The target was an M67 family metallopeptidase from Algoriphagus.

Target sequence: MLCITSSVFHQLLDEVEMVPEESCGFLFGKTENGDTKICEIMPVSNVSPDNKEVRFLIDGKDFMRAEKLADDNNLNLTGIYHTHLINSAYPSETDRVSAFPNFSYLIIAIPNLKYSDMKFWKLNKSNQFEEEAFRILN

Starting binder sequence: SEEERQRKLEAARARAEELLRRAKQGEDEEQNLIAVFVFFMEARALGPDPDNPVAQDIKRLKAESYDVLAVLPEEESQ

Predicted starting complex, target first:
Amino acid sequence: MLCITSSVFHQLLDEVEMVPEESCGFLFGKTENGDTKICEIMPVSNVSPDNKEVRFLIDGKDFMRAEKLADDNNLNLTGIYHTHLINSAYPSETDRVSAFPNFSYLIIAIPNLKYSDMKFWKLNKSNQFEEEAFRILN
Amino acid sequence: SEEERQRKLEAARARAEELLRRAKQGEDEEQNLIAVFVFFMEARALGPDPDNPVAQDIKRLKAESYDVLAVLPEEESQ
């Protein structure tokens, strides 16, 4: 079962609301008794050379910094989050083509720059996104 | 099928090693580091097995990846 802490949920909203471009970052967690709990994030710059209102790109050095941060804190690098400025937390074809296997993708919809929905996605063996159920913990 | 999985993992490890070598030379550093990270994620799916030969390679490749990050400045004087 995938979970995020209430602290992470509120931090994500603080990071993404009122930002008029797709923002992004890393998600960190621990797996205990078959449950994955996301308990830390690392916001990063969107370095997309394309229109950042509809695209995002993460600098390769930030991937390595995220892996080091996970190791230093005895966490796992669990996934990536990014925002959609439209009212849809569904992944685009570009999101799917760019996605890594075995990685959880959190998409946060912020229509009019305000949170409306978020969904987790993971590539299946056919390289198609499947939604992951999740809970927000107290 | 286990033999086929191990062959695919070894190929992915070898590809990750080559991409890291290219990143050390400054070639497509961002894209190559991302591809090395994909290897870490694929190998993590095998689970914790200290006798897994891929687990030893992951430890080595991580250390090399951190060394690349430490010695390649983000901004360079021209």

Every structure and every statement about binding below came from computational prediction, not from measurement.

The first round swapped L to F at position 69, in the binder's third helix, where the leucine had rested against the target's K61, M64 and R65. Predicted binding was improved, and the variant became the running best. The phenylalanine touched only M64, so any gain probably came from a better fit between its ring and the flexible methionine side chain.

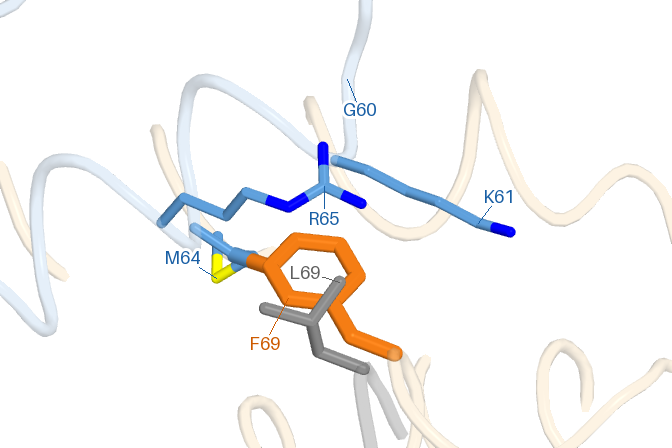
L to F at position 69 beside target K61, M64 and R65, with the old side chain gray, the new one orange and target residues blue. In every panel, a dashed line is a polar contact in that particular model; the text goes by what most predictions agree on, which may be fewer bonds.

Round two combined F to M at position 37, M to R at 41 and N to D at 52. In the binder's second helix, F37 had covered the target's F63, M64, L77, F100 and F103, and M41 had met the last two; N52, in a loop, had no lasting contact. The variant scored below the running best and was set aside. It could not be placed reliably on the target, perhaps because a smaller side chain and a new charge suited that hydrophobic patch poorly in this pose.

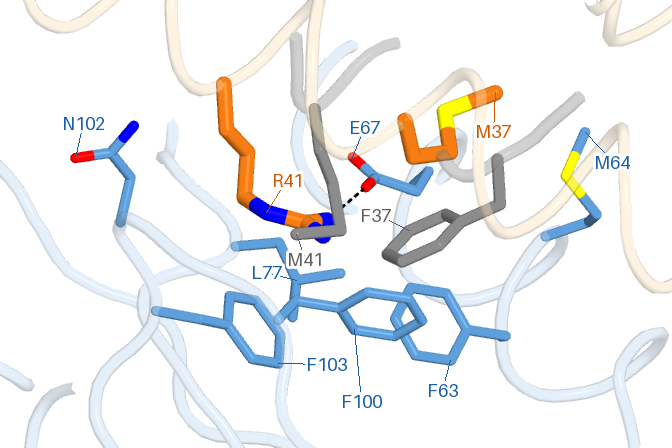
F to M at 37 and M to R at 41, near target F63, L77, F100 and F103.

Round three made the swaps E to D at position 30, F to I at 40 and Y to A at 66. E30 had hydrogen-bonded to the target's G60 backbone, close to the like-charged D59. F40 had lain against target M64 and E67, and Y66 against E67 and K68, with a hydrogen bond to D71. Predicted binding was greatly reduced. No dependable pose emerged, and losing two aromatic rings at once was a plausible cause.

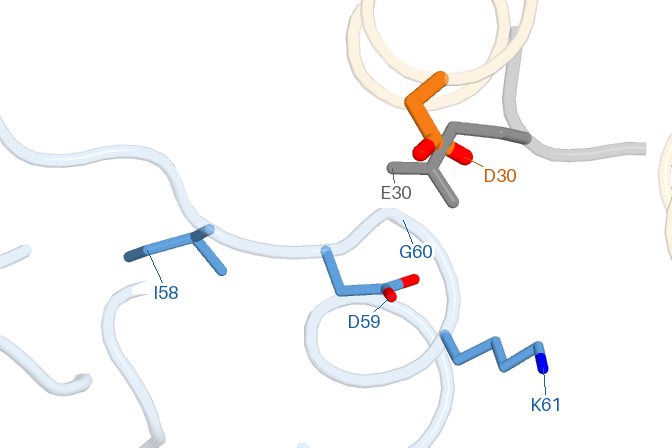
E to D at 30, near target D59, G60 and K61.

The fourth round swapped Q to A at position 31, a second-helix site with no consistent target contact. This design underperformed in silico. Its placement was uncertain, and the contacts offered no explanation.

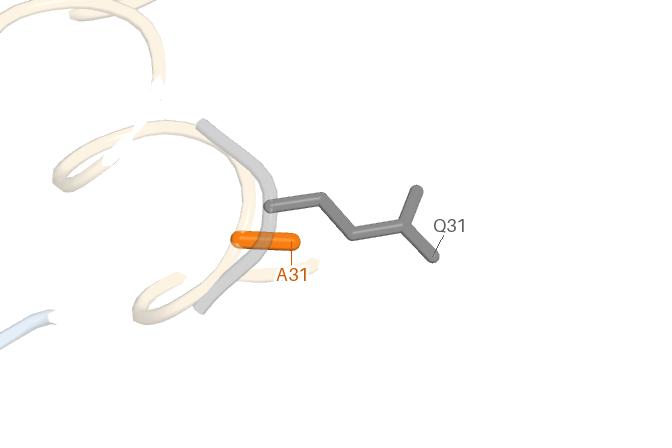
Q to A at 31, overlaid on the earlier pose, with no target residue near enough to draw.

In round five the swap was A to K at position 63, in the third helix, where the alanine had not steadily touched the target. The result was far inferior by the score. The binding mode was unresolved, and no lost contact of the alanine could account for it.

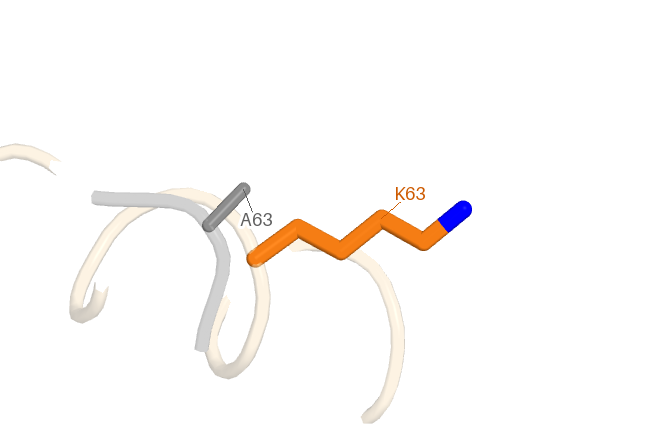
A to K at 63, with no target residue near enough to draw.

Round six brought together F to Y at position 40, Y to H at 66 and F to L at 69. The old residues had lain along the target helix bearing M64, E67, K68 and D71. The variant scored far below the running best. No reliable complex was predicted; the set undid the first gain and made position 40 more polar, while histidine may have been too short to reach target D71.

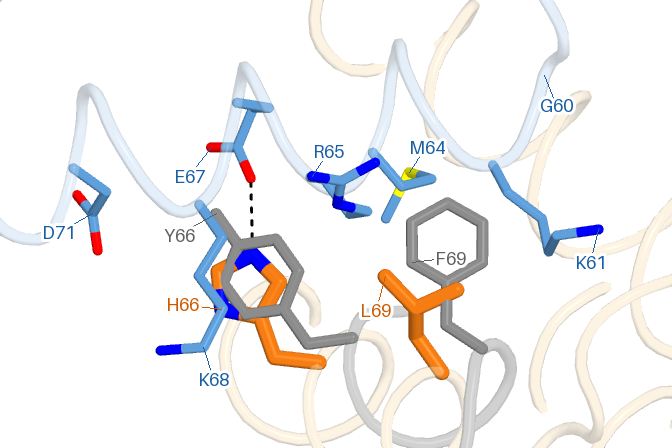
Y to H at 66 and F to L at 69, near target M64, E67, K68 and D71.

Round seven tested F to M at position 37 alone, replacing the ring that spanned the target's hydrophobic patch from F63 to F103. Predicted binding was reduced. The pose was again doubtful, suggesting that in this arrangement a slender methionine could not cover the surface as the ring had.

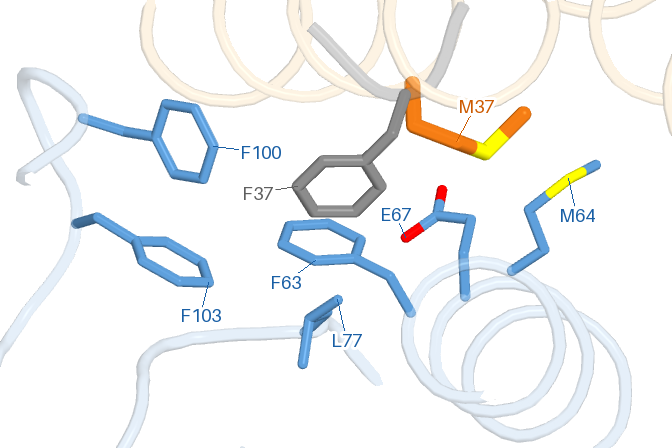
F to M at 37, near target F63, M64, L77, F100 and F103.

The eighth round swapped only Y to L at position 66, where tyrosine had leaned on target E67 and K68 and hydrogen-bonded to D71. It underperformed by a wide margin in silico. The binder had no well-defined position, probably because leucine offered neither a flat ring to lie along those side chains nor a hydroxyl for the aspartate.

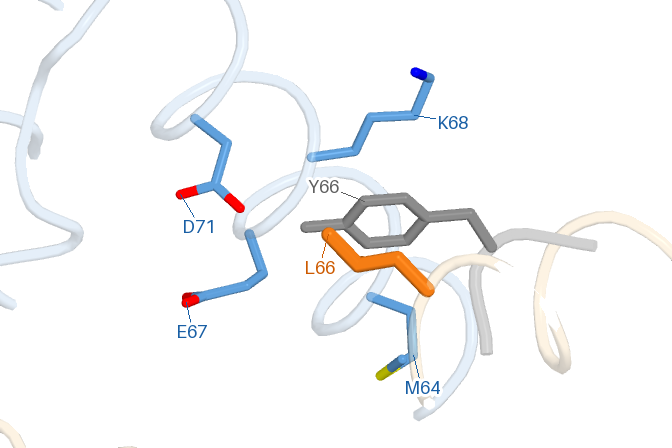
Y to L at 66, near target E67, K68 and D71.

Round nine joined E to L at position 30, Y to F at 66 and F to L at 69. These residues had supplied hydrogen bonds to target G60 and D71 and a ring against M64. The variant was inferior by the score. Its pose was unreliable, but the drop was smaller than with the other replacements of Y66, hinting that a six-membered ring there retained some value.

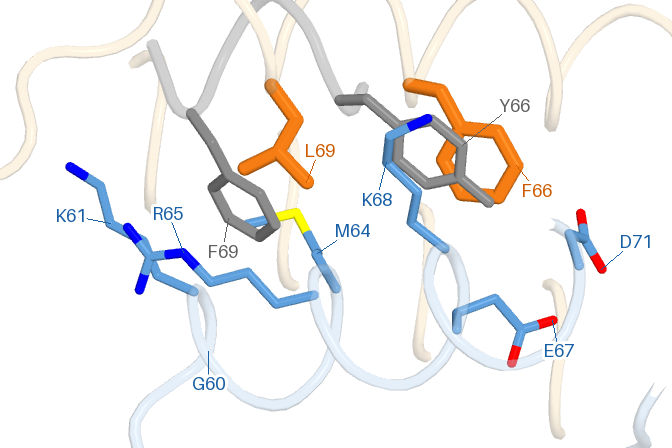
Y to F at 66 and F to L at 69, near target M64, K68 and D71.

In round ten, E to L at position 30 and F to L at 69 came with F to M at 37, altering the binder's contacts with target G60, M64 and the hydrophobic patch. This combination scored below the running best. It yielded no trustworthy pose, and the swaps at 37 and 69 were each already known to be the less favored choice.

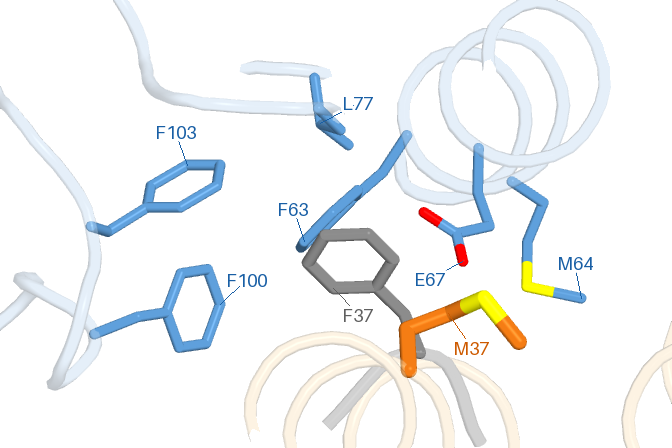
F to M at 37, beside target F63, L77, F100 and F103.

Round eleven altered the second helix with E to D at position 29, L to T at 33 and F to Y at 40. E29 had grazed target K61, L33 had pressed on K61 and M64, and F40 on M64 and E67. Predicted binding was sharply reduced, so the running best still carried only the first swap. The docking was ambiguous, possibly because two hydroxyl groups had entered the nonpolar surround of target M64.

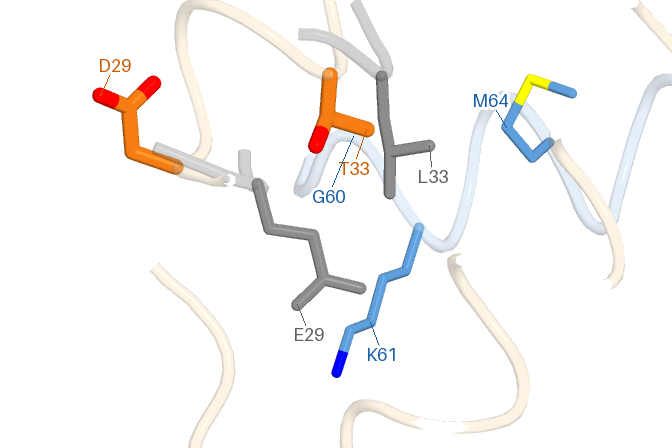
L to T at 33 and E to D at 29, near target G60, K61 and M64.

The twelfth round combined Q to A at position 31, F to Q at 39 and M to R at 41. Only M41 had held steady contacts, with target F100 and F103. The variant outperformed the running best in silico and replaced it. R41 formed a salt bridge with target E67 while lying against F103, a fitting use of arginine's charged tip and long aliphatic stem; A31 and Q39 made no steady contact. The pose also shifted. Binder E30 traded its G60 hydrogen bond for a salt bridge with K61, I34 reached F100, V38 reached P101, and F37 left F63 and L77. The new salt bridges may have helped, but no single swap could be credited, and those at 31 and 41 had both appeared in lower-scoring designs.

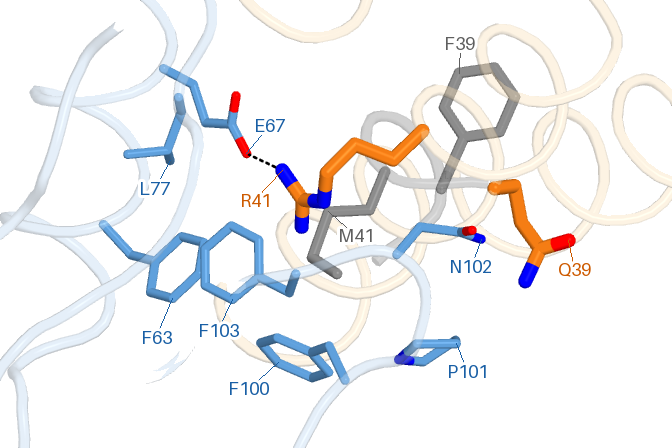
M to R at 41 and F to Q at 39, near target E67, F100 and F103.

Round thirteen introduced E to R at position 17, in the first helix, E to I at 30 and A to K at 63. Of the three old residues only E30 had engaged the target, touching G60 and pairing with K61, though close to the acidic D59. The design was superior by the score, and all three swaps were carried forward. I30 nestled against G60 and K61, while R17 and K63 found no steady partner. Elsewhere, binder I34 gained contact with M64 and R44 hydrogen-bonded to N76. Relief of the repulsion from D59 may have outweighed the lost salt bridge, although that swap was not isolated. Why lysine at 63 was now tolerated remained unexplained.

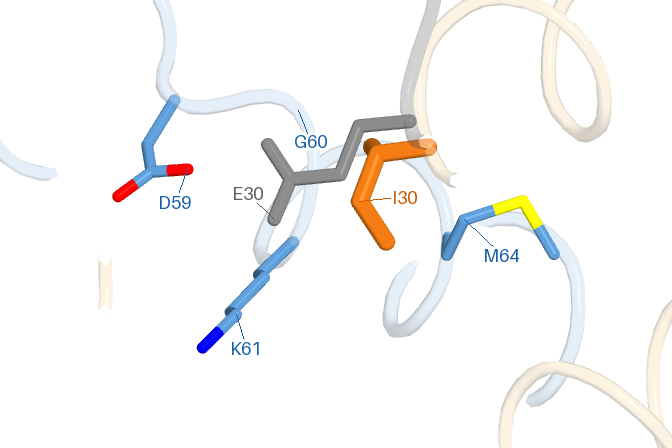
E to I at 30, near target D59, G60, K61 and M64.

Round fourteen returned to F to M at position 37, where the ring now touched only target M64 and E67. The variant scored above the running best and took its place. Methionine kept both contacts. The earlier shift had drawn this position away from the broad hydrophobic patch, so a flexible chain presumably now fitted better than a rigid ring, the reverse of round seven.

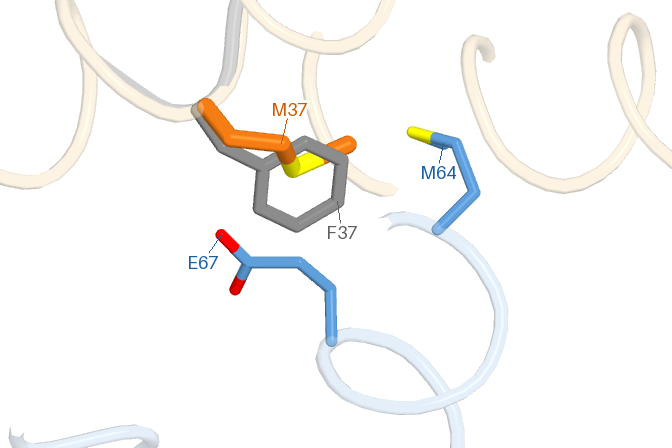
F to M at 37, beside target M64 and E67.

Round fifteen swapped R to T at position 41, S to Q at 65 and E to I at 74. R41 had paired with target E67 and lain on F103, whereas S65 and the loop residue E74 had only brushed M64 and K61, respectively. Predicted binding was greatly reduced. No convincing pose was found, and the loss of the arginine's charge and reach seemed the likeliest contributor.

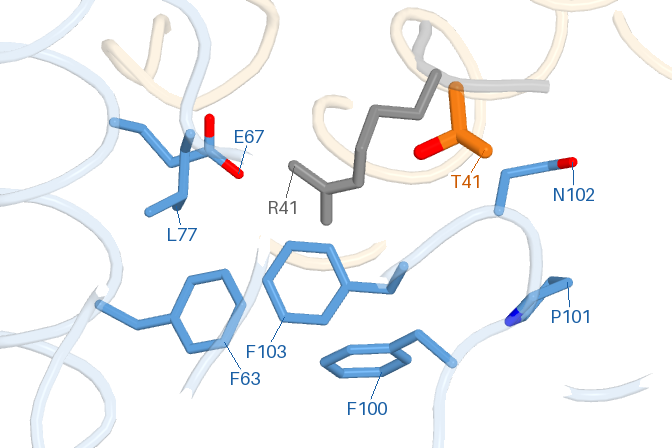
R to T at 41, overlaid on the earlier pose, near target E67, F100 and F103.

The sixteenth round swapped S to G at position 65, a third-helix residue in only glancing contact with target M64. It proved far inferior by the score. The placement was uncertain, and so light a contact hardly explained the drop; glycine may instead have loosened the helix next to binder Y66.

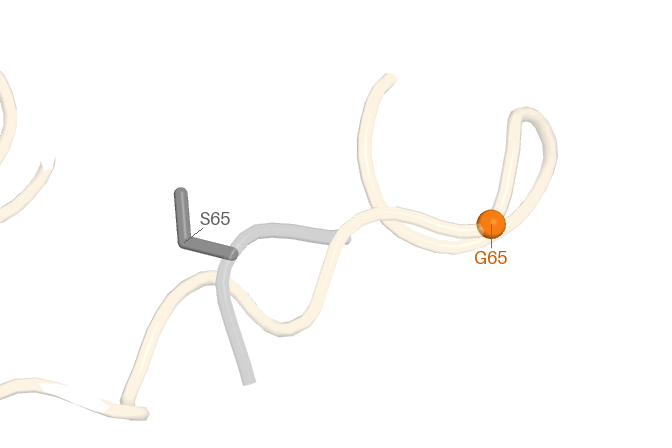
S to G at 65, overlaid on the earlier pose, with no target residue near enough to draw.

Round seventeen combined V to L at position 38 with two swaps in the binder's tail, E to W at 74 and S to H at 77. V38 had sat against target F100 and P101, E74 had skimmed K61, and S77 had rested on it. The variant scored far below the running best. L38 kept only F100, W74 just reached R65, and H77 had no stable contact. Binder R41 gained a hydrogen bond to the L77 backbone, but I34 lost F100 and P73 lost its backbone hydrogen bond to K61. The bulkier side chains seemed to have weakened both edges of the interface.

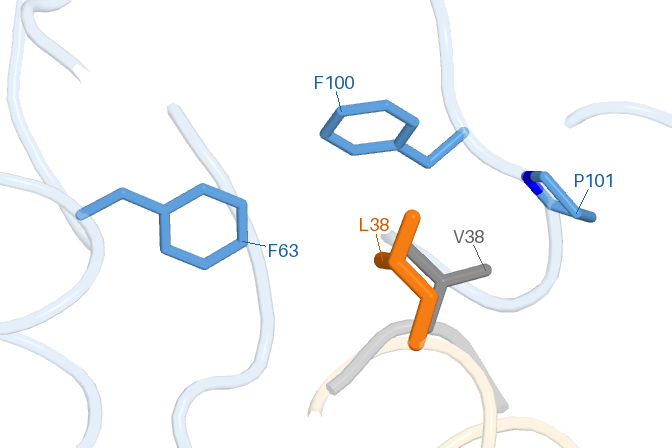
V to L at 38, near target F63, F100 and P101.

The best design overall was that of round fourteen, which kept the swaps from rounds one, twelve, thirteen and fourteen. It scored far above the starting binder, and its interface was predicted with confidence.

Final binder sequence: SEEERQRKLEAARARARELLRRAKQGEDEIANLIAVMVQFREARALGPDPDNPVAQDIKRLKKESYDVFAVLPEEESQ

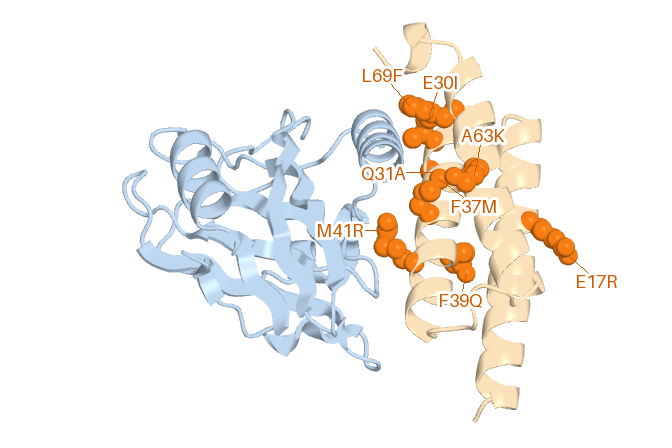
The final complex, with the target pale blue, the binder pale orange and side chains that differ from the start as orange spheres.

Taken together, the predictions favored a nonpolar cradle around target M64, built from binder L33, I34, M37, Y66 and F69. They favored compact branched side chains at the margins, with I30 on target G60 and K61, and I34 and V38 against the loop bearing F100. The target's acidic residues were met by basic ones, R41 at E67 and K62 at D71, while R44 hydrogen-bonded to N76 and the binder's P73 and S77 held K61. Position 37 depended on the pose, needing a ring when it covered the hydrophobic patch and preferring methionine once it had moved off. The clearest things to avoid were leucine in place of Y66 and glycine at 65. Less certainly, because these swaps came in groups, the predictions also disfavored an acid near target D59, a polar residue at 33, a short one at 41, and added bulk at 38 or in the tail.